Changes to a minibinder against the Mason-Pfizer monkey virus integrase

The binder covers a mostly helical surface on the integrase catalytic domain of the Mason-Pfizer monkey virus Gag-Pro-Pol polyprotein. Leucine, isoleucine and phenylalanine side chains form a hydrophobic patch there, with polar and charged residues around it.

Target sequence: RGLFPNMIWQMDVTHYSEFGNLKYIHVSIDTFSGFLLATLQTGETTKHVITHLLHCFSIIGLPKQIKTDNGPGYTSKNFQEFCSTLQIKHITGIPYNPQGQGIVERAHLSLKTTIEKIKKGEWYPRKGTPRNILNHALFILNFLNLDDQNKSAADRFWHNNPKKQFAMVK

Starting binder: MEILYNIQPAYMHEAYEEMNSLPDDGEQDDKDLKALIEDLKPFMRFMERLARILRRIERALGQ

In silico complex, binder last:
Amino acid sequence: RGLFPNMIWQMDVTHYSEFGNLKYIHVSIDTFSGFLLATLQTGETTKHVITHLLHCFSIIGLPKQIKTDNGPGYTSKNFQEFCSTLQIKHITGIPYNPQGQGIVERAHLSLKTTIEKIKKGEWYPRKGTPRNILNHALFILNFLNLDDQNKSAADRFWHNNPKKQFAMVK
Amino acid sequence: MEILYNIQPAYMHEAYEEMNSLPDDGEQDDKDLKALIEDLKPFMRFMERLARILRRIERALGQ
């Protein structure tokens, strides 16, 4: 678990067959804030993983570390060189932090549950594309869900030392 | 000065759009990834130089 925003991300891929060809949901979570990013891809290869990460970097910047399982998209030479070039430490496995292992799994569940609620709510009938549904779910999870202190994941991410976050963009 | 802080997100967004537009093609995907990684190296060196310059300016103005 990270001690500040962008210290440690966890990422994983889950499947959602109802989205057809875009059934691979790549997920990244900032382990400090709980801020969640996801993209729909046609697969789970290194190309798809790196495409997802480029999207994430364009929104919230680069992390110091990324934790994954040993999935084939994360174990390739290209992925290792990508991380090394960006000065990102890639860590596989989560050997002894039980709460850390649950973070990504809860994110998958929350995301799928929220997607199902949006689909059944039918307030989205003419714009129910998989990407629109996913983006709506991410907005709810990041901005509308509040913790015990009435803070969203977005609040926890951006309200922690803005001056240091600008310095980290260098 | 604000534009200098936004260069990295813009670069990553352009790279994302390029990669996301490509069809799946195992052999070509490997070549495209290697090209991306080679382009990232000089970009990251450029960003490091800009960061050093900005720190020098910030120190000069903070006195």

The binder has two helices joined by a loop. Its first helix lies across target T51, L54, H55, F57 and S58, its loop gathers around target K47, and its second helix covers target I50, F82 and L86. Every structure and effect described here is computed from a predicted interface, not measured. Each mutant is made from, and compared with, the baseline, meaning the best design so far.

1. Y5->W, H13->Y and E17->Q, all in the first helix, slightly increase predicted affinity. Y13 rests against target S58, which histidine only grazed. Position 5 loses a faint contact with target F166, position 17 has no steady partner either way, and binder K41 now meets target T85. No single change can take the credit, and all three enter the baseline.

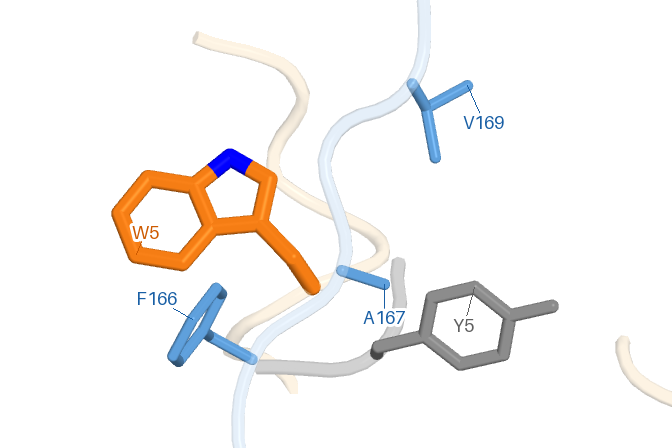
Y5->W beside target F166, A167 and V169, with the old side chain gray, the new one orange and target residues blue. Only one of the repeated predictions is pictured each time, with dashes for its possible hydrogen bonds; some don't hold up in repeat predictions, and the text doesn't count them.

2. N6->Y, in the first helix, leaves predicted affinity about the same. Neither side chain holds a lasting contact with the target. Binder W5, M47 and E48 pick up target F166, V169 and K170 respectively, to no evident benefit, and the baseline stays.

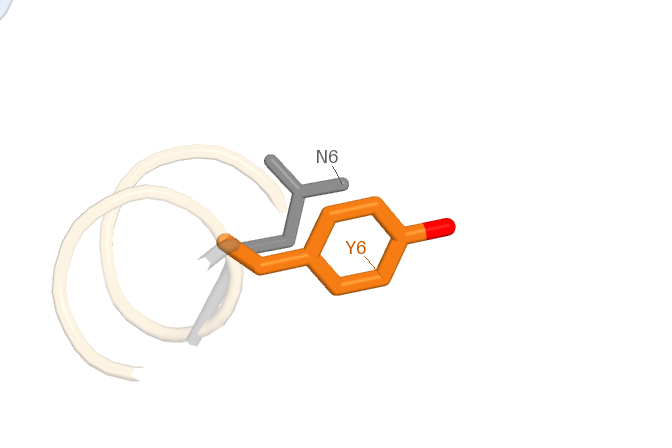
N6->Y, with no target residue near enough to draw.

3. D29->E, early in the second helix, is predicted to neither stabilize nor destabilize the complex. Aspartate forms a salt bridge with target K47. The longer glutamate still lies against that lysine but instead hydrogen bonds to its backbone and to target T45, while binder P23 loses its backbone bond to K47. The gains and losses may cancel, and D29 stays.

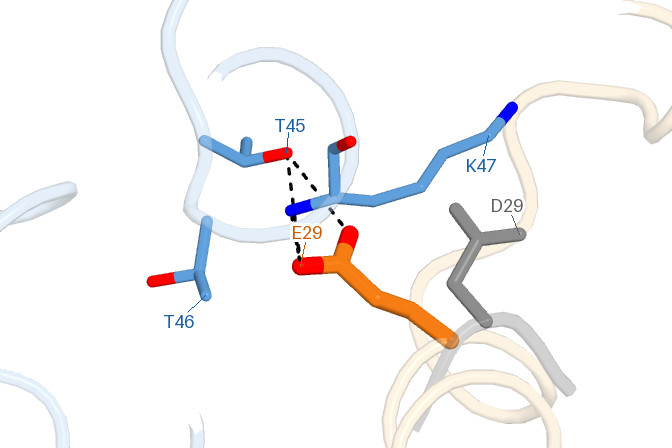
D29->E with target T45, T46 and K47.

4. Y16->F makes the binder no more or less likely to bind, by the model. Both rings sit on target T51, L54 and H55, which suggests that this first-helix position works through its ring and has little need of the hydroxyl. The baseline keeps tyrosine.

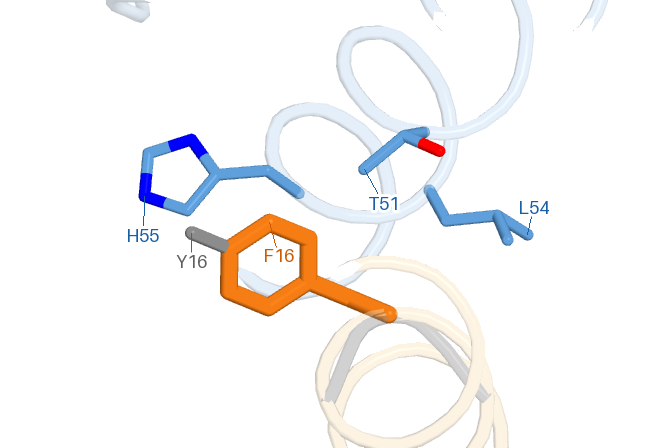
Y16->F with target T51, L54 and H55.

5. With D30->Q in the second helix, predicted affinity decreases. Both side chains hydrogen bond to target N78. Binder K41 leaves target T85, while binder E2 and I3 gain target K164 and F166, so the contacts offer no clear explanation. Aspartate's charge or shorter reach may matter, and it is retained.

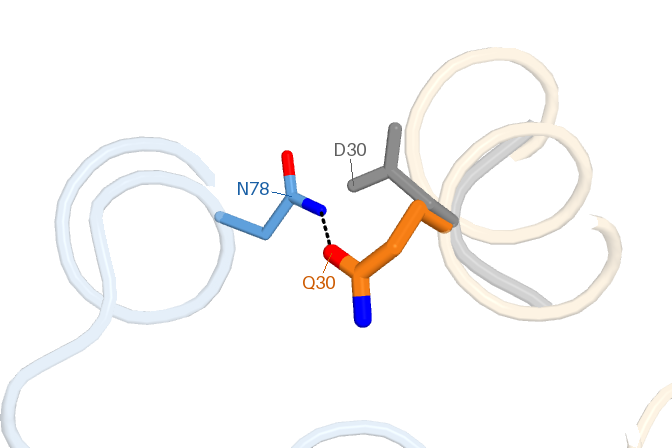
D30->Q next to target N78.

6. E2->L, D24->Y and K41->S together decrease predicted affinity sharply, and the model cannot place the mutant reliably. In the baseline, first-helix E2 has no steady partner, loop residue D24 hydrogen bonds to target T42 and H48 and pairs with K47, and second-helix K41 pairs with target E81. Removing those salt bridges is a plausible cause, though this mutant cannot separate the changes. None is kept.

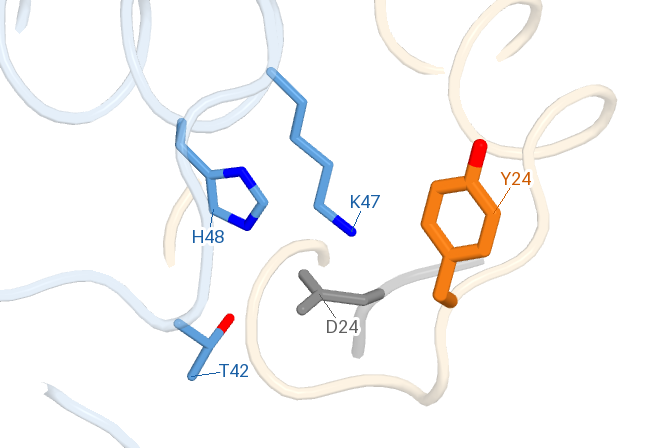
D24->Y with target T42, K47 and H48.

7. E38->R, in the second helix, has little effect on predicted affinity. It removes a negative charge close to target E81, which might be expected to help, but arginine finds no steady partner. The repulsion presumably costs little, and the baseline is unchanged.

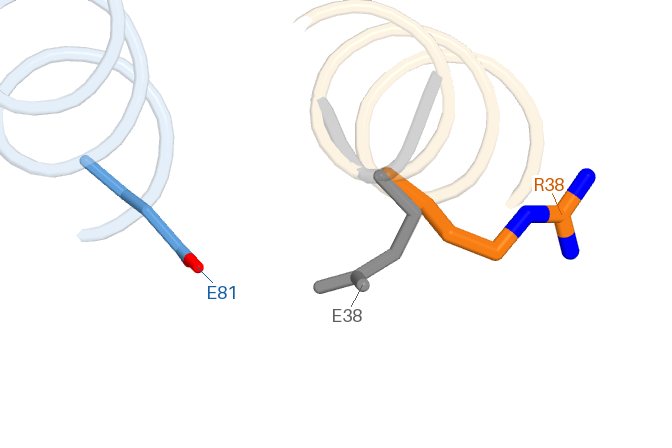
E38->R near target E81.

8. I37->S is predicted to destabilize the complex. From the second helix, isoleucine fits against target N78, E81 and F82, whereas serine only brushes E81, F82 and T85. A small polar side chain probably leaves this edge of the hydrophobic patch poorly covered. New contacts near the binder's N-terminus do not compensate, so I37 stays.

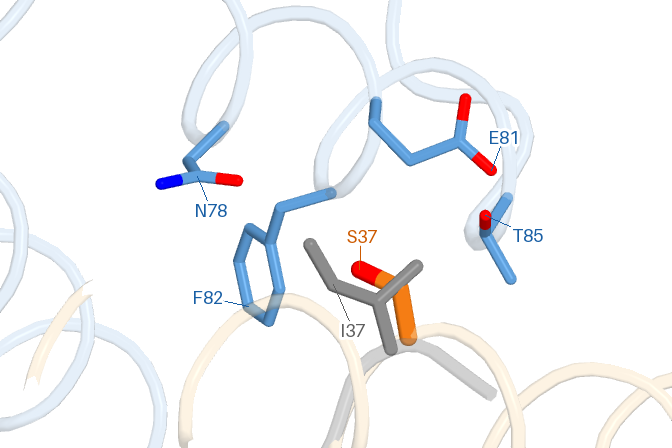
I37->S with target N78, E81, F82 and T85.

9. L22->N, in the loop, makes the binder far less likely to bind, by the model. No dependable bound arrangement emerges. L22 hydrogen bonds to target K47 through its backbone, which asparagine could also do, so that contact alone does not explain the loss. Leucine may help hold the loop in shape, and the baseline keeps it.

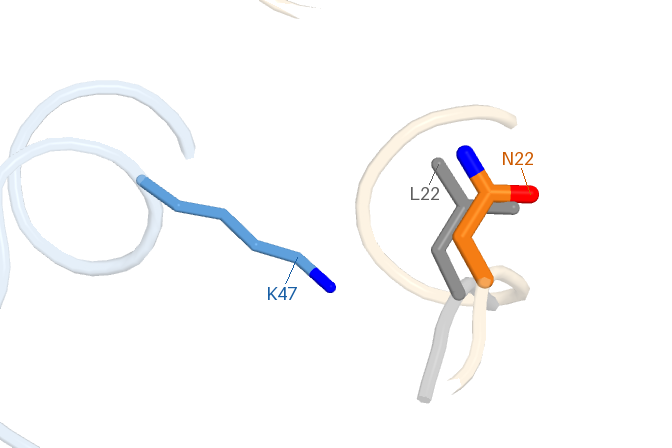
L22->N beside target K47.

10. N20->D, E48->R and A60->R leave predicted affinity roughly level. In the first helix, position 20 trades firm contact with target T51 for glancing ones with Q41, T51 and R131. In the second, position 48 gives up a hydrogen bond to target Q87 and leans on V169, while position 60 stays off the interface. None is carried forward.

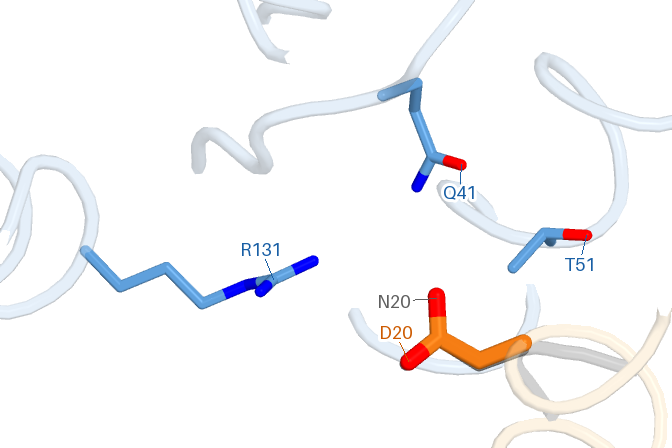
N20->D with target Q41, T51 and R131.

11. N20->E, E48->R and I57->L give a complex predicted to be about as stable as the baseline. E20 keeps target T51 and adds a salt bridge to R131. R48 hydrogen bonds to target Q87 and the backbone of T85 and L86, and binder position 57, late in the second helix, remains uninvolved. Exposed polar contacts compete with water, which may explain the lack of gain. The baseline stands.

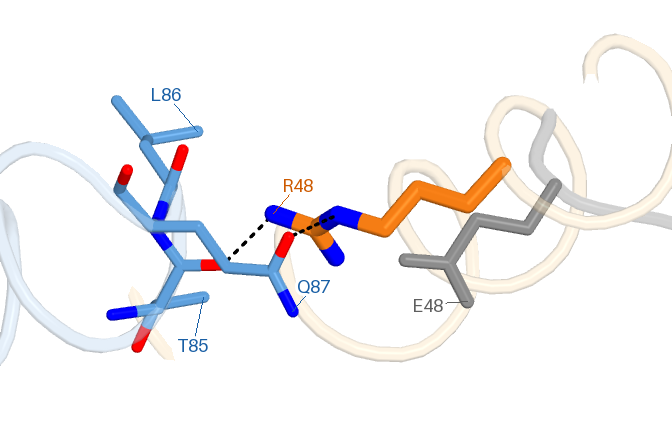
E48->R with target T85, L86 and Q87.

12. E2->L alone makes no appreciable difference to predicted affinity. Leucine skims target A167 where glutamate had no steady contact, and binder E48 loses its bond to target Q87. The change is not kept, but it suggests that the large loss in mutant 6 involves D24->Y, K41->S or both.

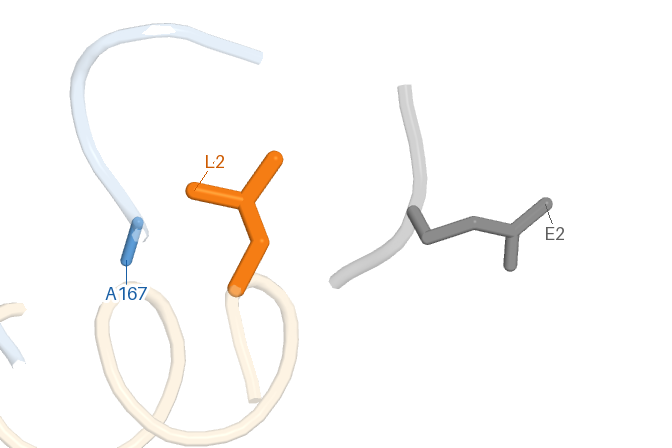
E2->L near target A167, with the old binder laid onto the new pose.

13. With W5->Y, N20->D and G62->R, the binder is about as likely to bind, by the model. Y5 meets target K163 and F166, where tryptophan had no steady hold, and D20 exchanges target T51 for a salt bridge to R131. Position 62, in the binder's tail, stays free, and binder E48 loses target Q87. Pairing with R131 again brings no net gain, and the baseline stays.

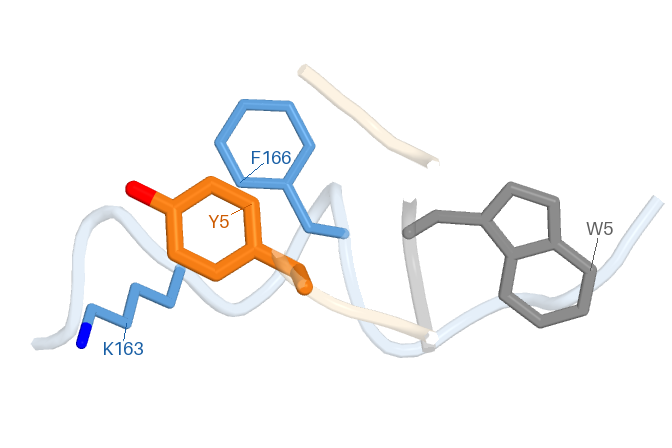
W5->Y with target K163 and F166, the old binder overlaid on the new pose.

14. P9->N, in the first helix, is predicted to stabilize the complex. Both residues touch target S58, but binder E2, L4 and W5 now reach target K163, F166 and I60 respectively. Proline restricts the backbone and lacks the amide hydrogen used in helical bonding, so removing it may let the start of the helix settle against the target. This mutant becomes the baseline.

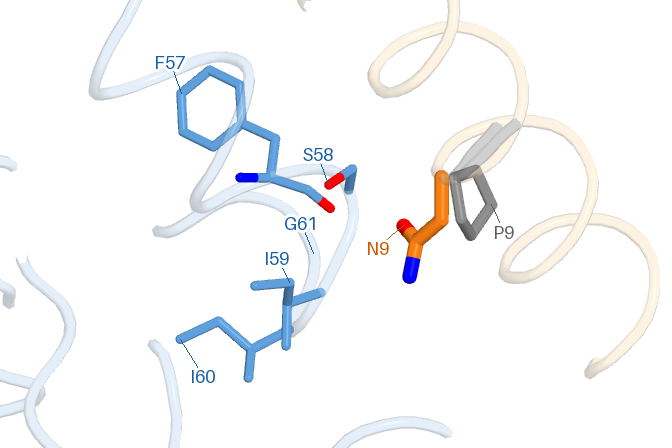
P9->N with target F57, S58, I59, I60 and G61.

15. N9->K holds predicted affinity about steady. Lysine keeps target S58, reaches I59 and bonds to its backbone. Binder Q8, M44 and M47 gain target M168, while binder M12 loses target L62. That such different side chains fare alike supports proline's removal as the source of the previous gain. N9 stays.

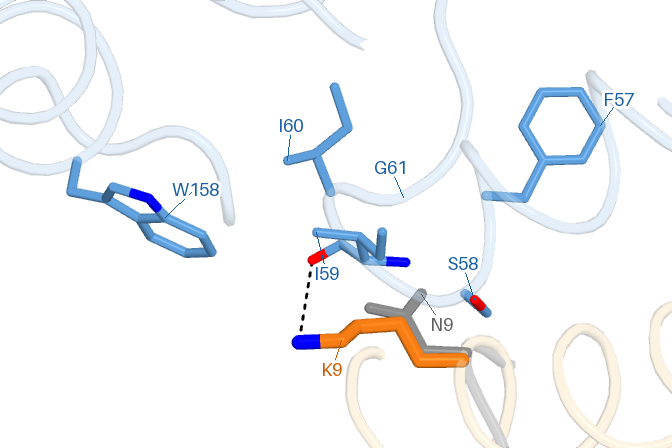
N9->K with target F57 through G61 and W158.

16. N6->Y, now on the baseline carrying N9, increases predicted affinity. Asparagine has no steady partner, whereas tyrosine lies against target K163 and hydrogen bonds to it, although binder W5 loses its packing against target P162. The same change was neutral in mutant 2, so its value depends on position 9, perhaps through how the helix sits. Y6 joins the baseline.

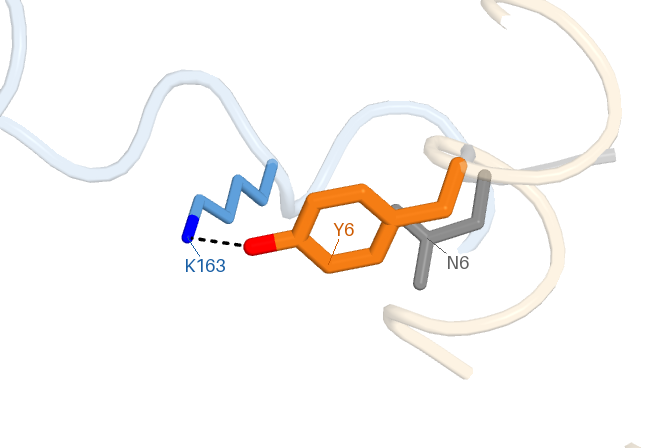
N6->Y beside target K163.

17. Y13->S scarcely alters predicted affinity. Serine only grazes target S58, where tyrosine rested, so the ring appears dispensable in this background. Nearby contacts shuffle: binder Y6 loses its hydrogen bond to target K163, and binder E2 forms a salt bridge with that lysine. The baseline keeps Y13.

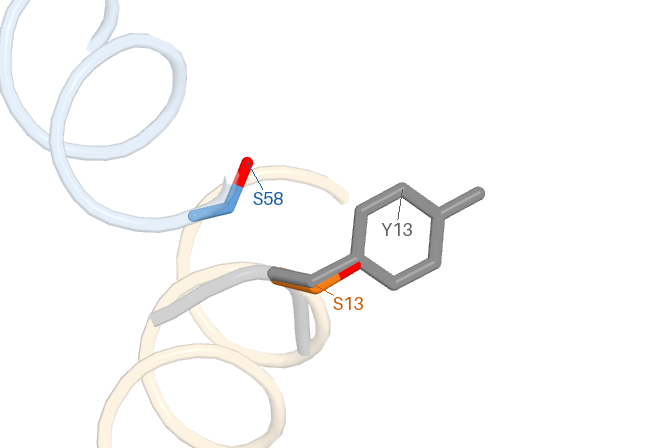
Y13->S next to target S58.

18. M12->Y, in the first helix, makes the binder less likely to bind, by the model. Tyrosine keeps methionine's contacts with target F57, S58 and L62 and adds L54, but binder Y6 comes off target K163 and binder Q8 off target L62. The rigid ring may fit less well than flexible methionine and displace its neighbors. M12 stays.

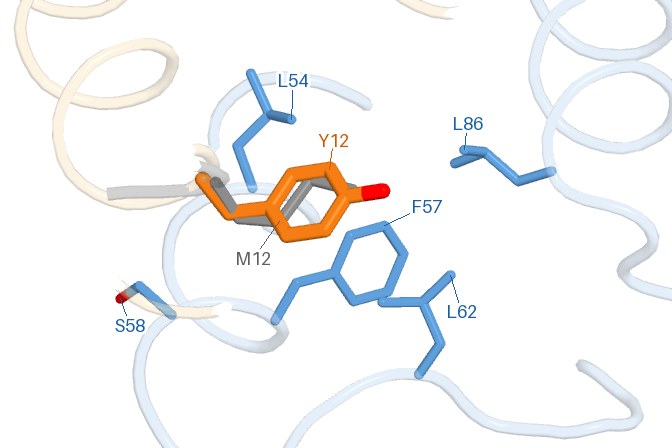
M12->Y with target L54, F57, S58, L62 and L86.

19. W5->Y, N9->K and Y13->K leave predicted affinity essentially unchanged. W5 touches target I60, G61, W158 and K163 and bonds to the P162 backbone, while Y5 keeps I60 and bonds to Q165. K9 adds a bond to the backbone of target I59, and K13 hardly reaches target S58. Binder E2 and Y6 lose target K163, possibly offset by new contacts with target M168 and V169. None of the changes is kept.

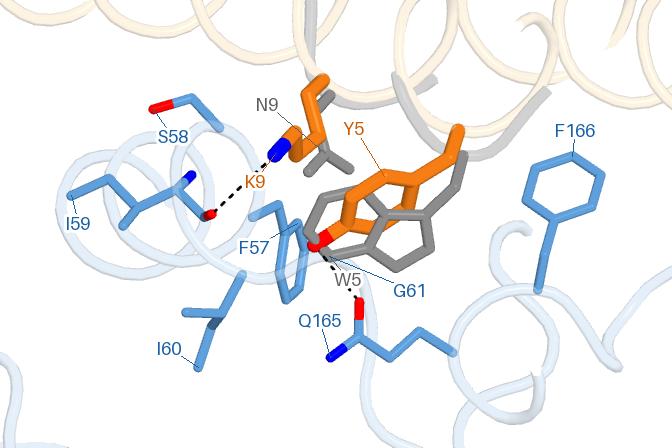
W5->Y and N9->K with target F57 through G61, Q165 and F166.

The best design is mutant 16, which carries Y5->W, N6->Y, P9->N, H13->Y and E17->Q. Its predicted affinity is far higher than that of the starting binder, and its interface is modelled with confidence.

Final binder: MEILWYIQNAYMYEAYQEMNSLPDDGEQDDKDLKALIEDLKPFMRFMERLARILRRIERALGQ

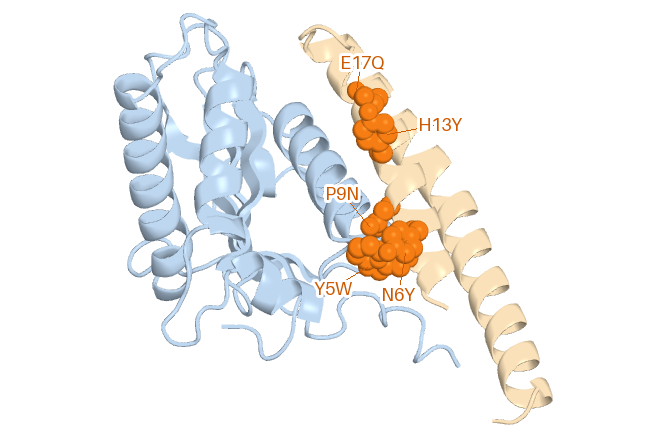
The whole final complex, with the target pale blue, the binder pale orange and side chains that differ from the start as orange spheres.

The predictions favor a binder that covers the target's hydrophobic patch with well-fitted side chains: flexible methionine at 12 against target F57 and L62, an aromatic ring at 16 over target L54 and H55, and isoleucine at 37 against target F82. Binder L33, L40 and M44 complete that surface, though they go untested. Around target K47 and N78, the predictions favor keeping binder L22 and D30, with either acidic residue at 29. The salt bridges from binder D24 and K41 also look worth keeping, although their separate contributions are unknown.

In the first helix, the predictions favor asparagine or lysine over proline at 9 and, with asparagine there, tyrosine at 6, where the binder's N-terminal end meets the target loop around K163 and F166. Binder positions 13, 20, 38 and 48 tolerate the alternatives tried, and added charge pairs at the rim bring no evident gain. The changes to avoid, by the model, are a bulky ring at 12, a small polar residue at 37, glutamine at 30 and, above all, asparagine at 22 or the joint loss of D24 and K41.